# A nanobody against a peptidase M28 domain-containing protein

The nanobody covered a surface where strands rich in hydrophobic side chains met a helical stretch and several loops bearing charged residues. This surface belonged to a peptidase M28 domain-containing protein from a marine sediment metagenome, and the sequence used may represent just one domain. All structures and outcomes here were model predictions, and experiments might show something different.

Target sequence: MTTKYILEGKTPKPVDNILEWGRWFETADRKVAYTKMWLDVNVSTVFLGLDHSFGRGTPILFETMIFGGKQDDYQERYHTWEEAEVGHKQACILSEGNFFEFLYTLLKVAFGPRAKKGD

Starting nanobody: QVQLVESGGGSVQAGGSLRLSCAASGKIRRNSTIGWFRQAPGKEREGVAALLREDGLTYYADSVKGRFTVSLDNAKNTVYLQMNSLKPEDTALYYCAASFGHAHRFRDDESYQYWGQGTQVTVSA

Residues are numbered sequentially along each chain, without an antibody numbering scheme. Each round altered the parent, the best design up to that point, in its binding loops (CDR1, CDR2 and CDR3).

## CDR1 and the target's acidic loop

Round 1 put tyrosine in place of Arg29 in CDR1. The arginine had rested on the target's Met65 and Asp73, formed a salt bridge with Asp73, and hydrogen-bonded to its backbone and to Gln75. The substitution was predicted to be beneficial and became part of the parent. Tyr29 lay against the target's Phe67, Asp72 and Asp73 and hydrogen-bonded to Asp72, while binder Lys27 gained a salt bridge to Asp72. A ring with a polar tip probably suited this border between aromatic and acidic surface.

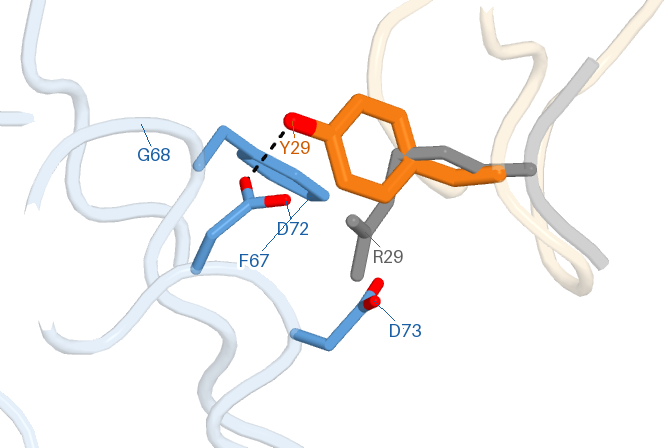
Tyrosine (orange) in place of Arg29 (gray, from the old binder laid onto the new pose), with target Phe67, Asp72 and Asp73 in blue. In every panel, a dashed line is a polar contact in that particular model; only those that persist from model to model count as bonds in the text.

## CDR3 across the strands

Round 2 tried aspartate in place of His104 in CDR3. The histidine had touched the target's Lys31 and Tyr34, hydrogen-bonded to Ser44, and shared a backbone hydrogen bond with target Arg30. This variant was expected to be a weaker binder and was dropped. Aspartate kept the backbone bond and formed a salt bridge with Lys31, but lost Tyr34 and Ser44 and sat near the target's Asp29. Lost packing and charge repulsion may have outweighed the new ion pair.

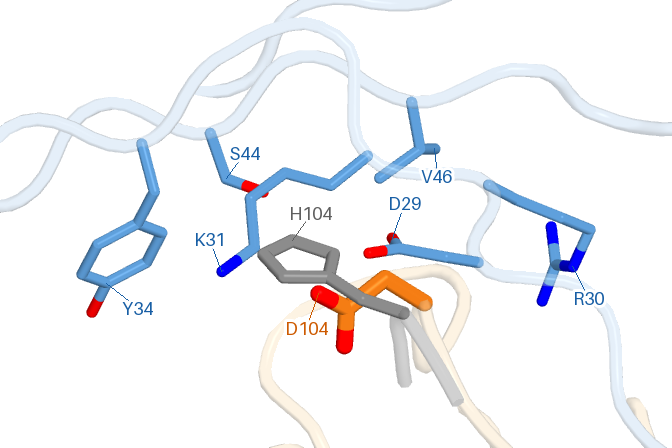
Aspartate in place of His104, with target Asp29, Arg30, Lys31, Tyr34 and Ser44.

In round 3, CDR3 received proline in place of Gly101, which had only grazed the target's Phe67. Proline was predicted to destabilize the complex severely, so glycine stayed. No reliable pose emerged, but proline's restricted backbone may have been incompatible with the loop's shape.

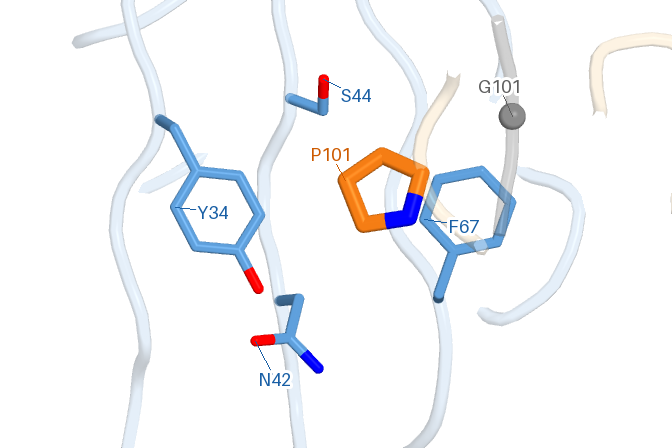
Proline in place of Gly101, with target Tyr34, Asn42, Ser44 and Phe67.

Round 4 put alanine in place of the same Gly101, at the fringe of target Phe67. It was expected to hurt, though less than proline, and was discarded. The methyl group did pack against Phe67, yet extra contact brought no benefit. Both results suggested that the loop needed glycine's backbone freedom or small size.

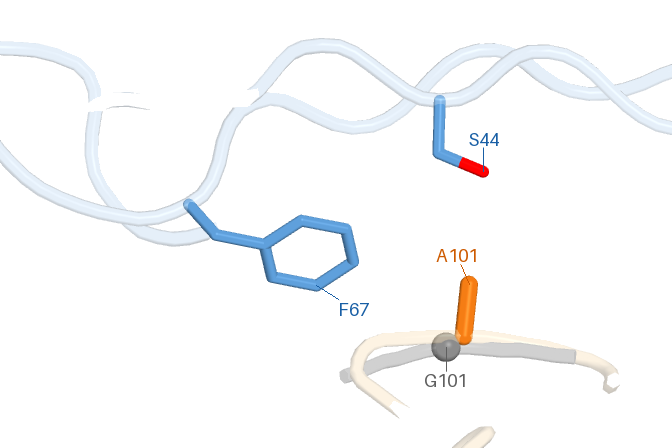
Alanine in place of Gly101, with target Ser44 and Phe67.

Round 5 introduced leucine in place of Gln113, a CDR3 residue that just brushed the target's Tyr34. The prediction was deleterious, leaving the parent unchanged. Leucine made equally little contact with Tyr34, and binder Leu57 lost its packing against target Leu50. The local contacts offered no clear explanation.

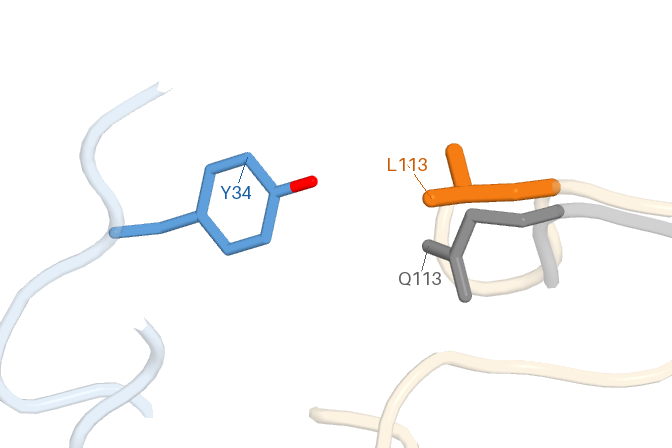
Leucine in place of Gln113, with target Tyr34.

## Contacts with the target's two exposed phenylalanines

Round 6 placed proline in CDR1 in place of Tyr29, which had covered the target's Phe67, Asp72 and Asp73. A far weaker binder was expected, and tyrosine was retained. The complex could not be modelled with confidence. Proline lacks tyrosine's reach and hydroxyl group, and it may also have distorted the loop.

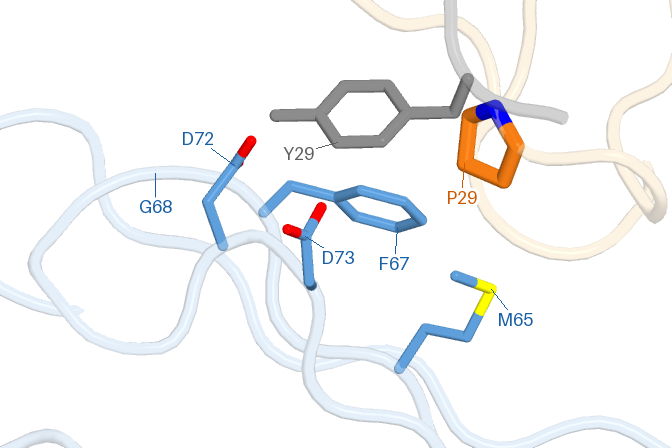
Proline in place of Tyr29, with target Phe67, Asp72 and Asp73.

Round 7 tested arginine in place of Phe106, the CDR3 residue lying against the target's helical Phe25. This was predicted to be strongly deleterious and was rejected. There was no dependable pose to inspect. A charged group was probably costly at this hydrophobic contact, even with the target's Glu26 nearby.

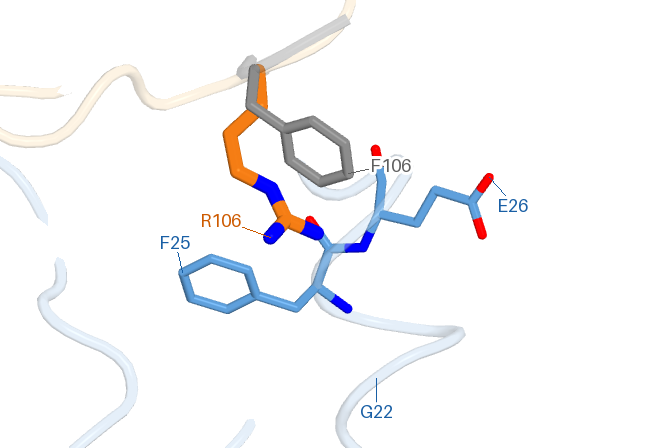
Arginine in place of Phe106, with target Gly22, Phe25 and Glu26.

## CDR3 from the strands to the helix

Round 8 put phenylalanine in place of His104, whose side chain had met the target's Lys31, Tyr34 and Ser44. The substitution was predicted to stabilize the complex and was carried forward. Phe104 preserved the backbone bond to target Arg30 and the packing on Lys31 and Tyr34, and it added Val46 while giving up the Ser44 hydrogen bond. Together with the aspartate result, this suggested a site that valued nonpolar coverage over polar pairing.

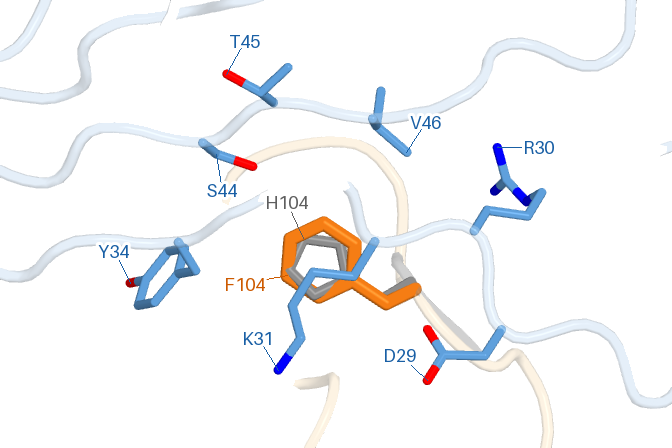
Phenylalanine in place of His104, with target Lys31, Tyr34, Ser44 and Val46.

Round 9 used serine in place of Arg105, which had packed against the target's Asp29 and formed a salt bridge with it. The effect was predicted to be neutral, and the parent kept arginine. Serine scarcely reached target Ala28 and Asp29, and binder Arg107 also lost its salt bridge to Glu26. Exposed ion pairs compete with water, which may explain why these seemed dispensable.

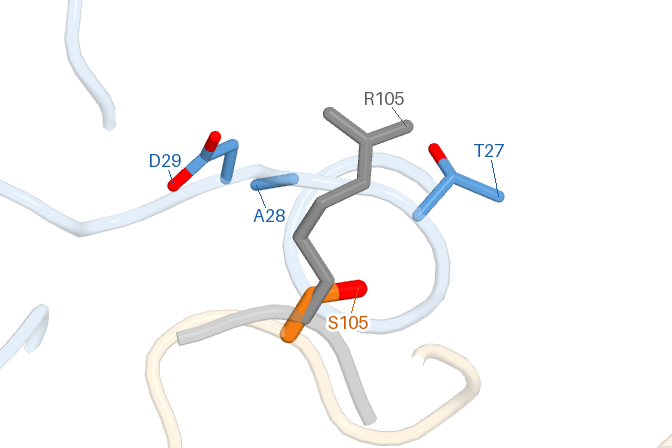
Serine in place of Arg105, with target Thr27, Ala28 and Asp29.

In round 10, asparagine stood in place of Arg107, the CDR3 partner of the target's Glu26. Little change in binding was expected, and the substitution was not adopted. Asparagine made no lasting contact with the target, again implying that this salt bridge contributed little.

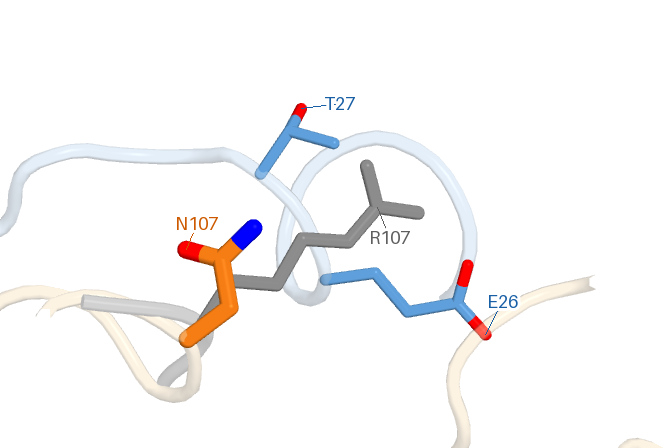
Asparagine in place of Arg107, with target Glu26 and Thr27.

Round 11 brought leucine in place of Phe106, against the target's Phe25. It was expected to help, and this design became the parent. Leu106 still packed on Phe25, and binder Leu52 now did so too. Given the arginine result, the position apparently needed hydrophobicity, and the smaller leucine may have let both loops settle around the target's ring.

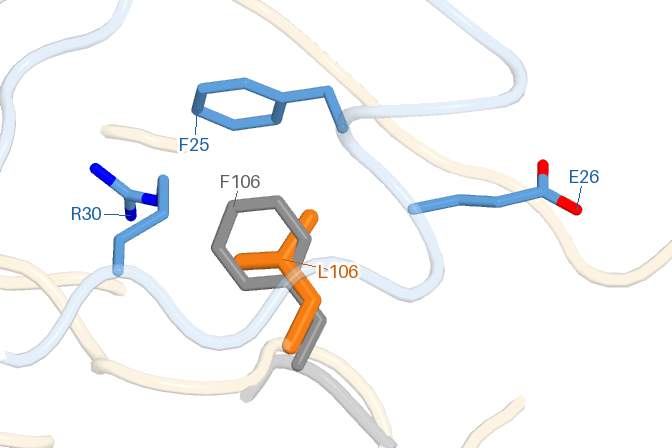
Leucine in place of Phe106, with target Phe25, Glu26 and Arg30.

## CDR2 and the flanking loops

Round 12 tried glutamate in place of Asp55 in CDR2, which had touched the target's Leu50 and hydrogen-bonded to His52. The predicted result was neutral, so aspartate remained. Glutamate kept both interactions and added packing against His52. Either acid seemed able to serve at this edge.

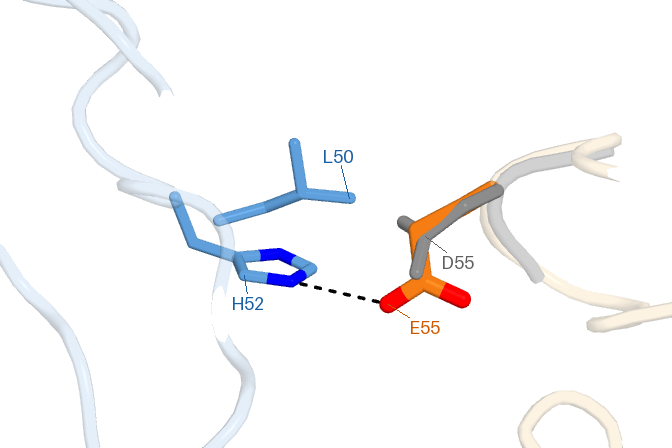
Glutamate in place of Asp55, with target Leu50 and His52.

Round 13 put asparagine in place of Leu52, a CDR2 contact with the target's Phe25. This was predicted to destabilize the complex greatly and was set aside. Asn52 held no steady target contact. Binder Leu57 traded target Leu50 for Phe25, and binder His102 traded target Leu48 for Ser44. In this parent, removing the leucine may have unsettled the surrounding packing.

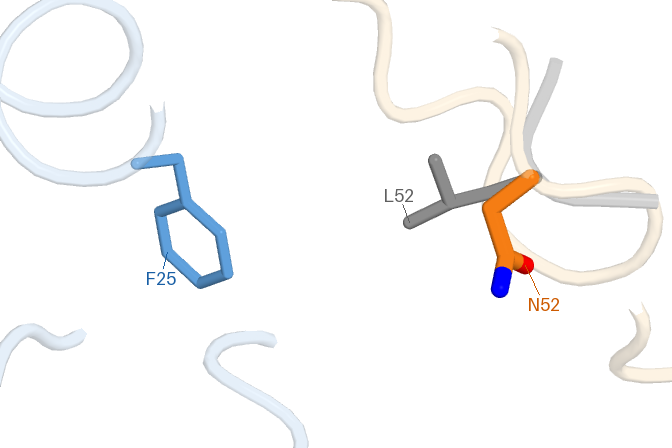
Asparagine in place of Leu52, with target Phe25.

Round 14 examined valine in place of Tyr29, the CDR1 residue spanning the target's Phe67, Asp72 and Asp73. Valine was expected to weaken binding and was not kept. It had no persistent target contact, the pose shifted, and binder Lys27 and Asn31 lost their links to target Asp73 and Glu63. Like proline, valine was probably too short to anchor this end of the interface.

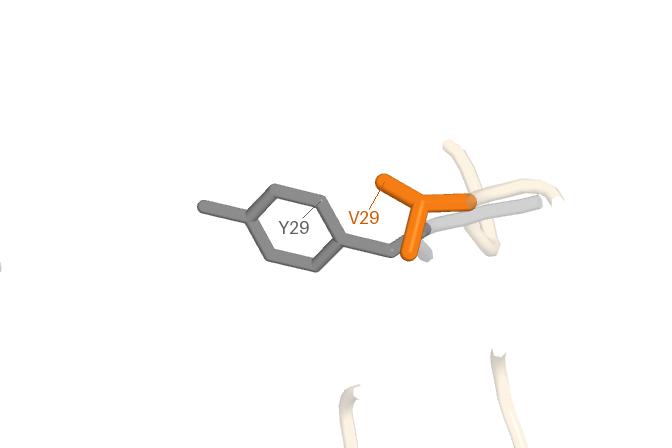
Valine in place of Tyr29, with the old binder laid onto the new pose and no target residue near enough to draw.

## Across the three binding loops

Round 15 combined lysine in place of Arg30, asparagine in place of Leu52, histidine in place of Phe100 and phenylalanine in place of Arg107. Binder Arg30 had skimmed the target's Gln75, Leu52 had packed on Phe25, Phe100 had contacted Asn42 and Phe67, and Arg107 had paired with Glu26. The combination was expected to be a stronger binder and became the parent.

Neither Lys30 nor Asn52 touched the target consistently. His100 kept the contact with Phe67, and Phe107 lay against Glu26. No single substitution could be credited, and the contacts did not explain the gain. Asn52 had been very costly alone in the predictions, so its effect either depended on its companions or was outweighed by them.

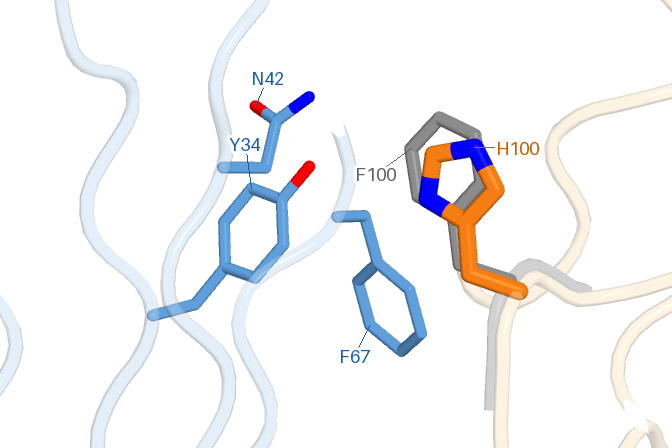
Histidine in place of Phe100, with target Tyr34, Asn42 and Phe67.

Round 16 returned to glutamate in place of Asp55, which in this parent made only glancing contact with the target's Leu50. It was predicted to make essentially no difference and was left out. Glutamate packed against Leu50 and His52 and hydrogen-bonded to His52, but these peripheral contacts apparently added little.

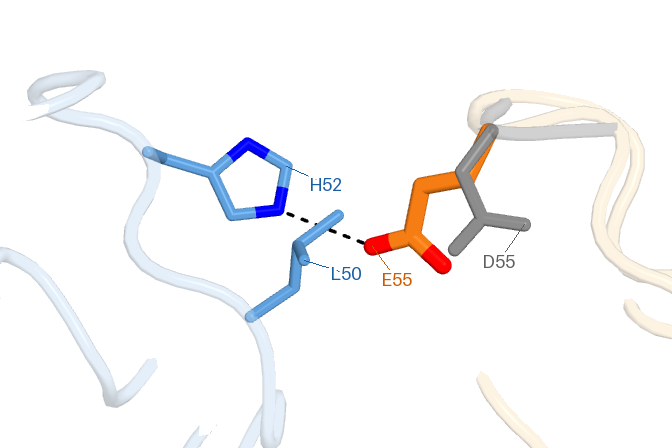
Glutamate in place of Asp55, with target Leu50 and His52.

## The whole interface

The best design came from round 15 and carried Tyr29, Lys30, Asn52, His100, Phe104, Leu106 and Phe107. It had a confidently modelled interface and was expected to be a much stronger binder than the starting nanobody.

Final nanobody: QVQLVESGGGSVQAGGSLRLSCAASGKIYKNSTIGWFRQAPGKEREGVAALNREDGLTYYADSVKGRFTVSLDNAKNTVYLQMNSLKPEDTALYYCAASHGHAFRLFDDESYQYWGQGTQVTVSA

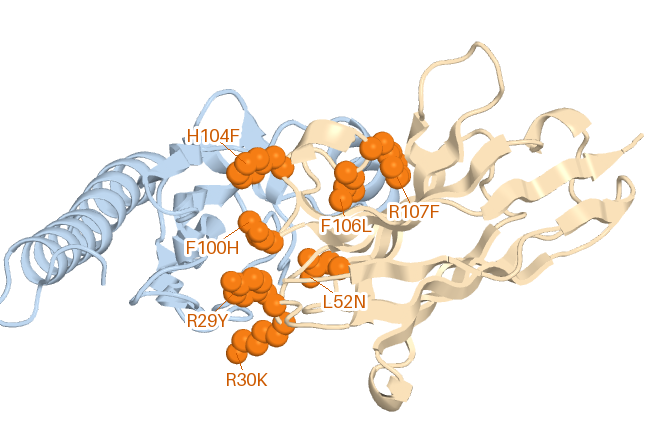
The final complex, with the target in pale blue, the binder in pale orange and side chains that differ from the start as orange spheres.

On this target, the predictions favored three anchors. Binder position 29 did best with tyrosine, reaching the target's Phe67 and hydrogen-bonding to Asp72. Position 104 favored a nonpolar ring against target Lys31, Tyr34 and Val46, and position 106 favored leucine against target Phe25. Glycine was preferred at 101, probably for the shape of CDR3.

The predictions disfavored proline or valine at binder position 29, proline or alanine at 101, aspartate at 104, arginine at 106, leucine at 113, and asparagine at 52 when introduced alone. They were largely indifferent to the salt bridges from 105 and 107 and to the choice of acid at 55. Overall, they favored well-fitted packing on the target's exposed hydrophobic side chains over additional contacts around the rim.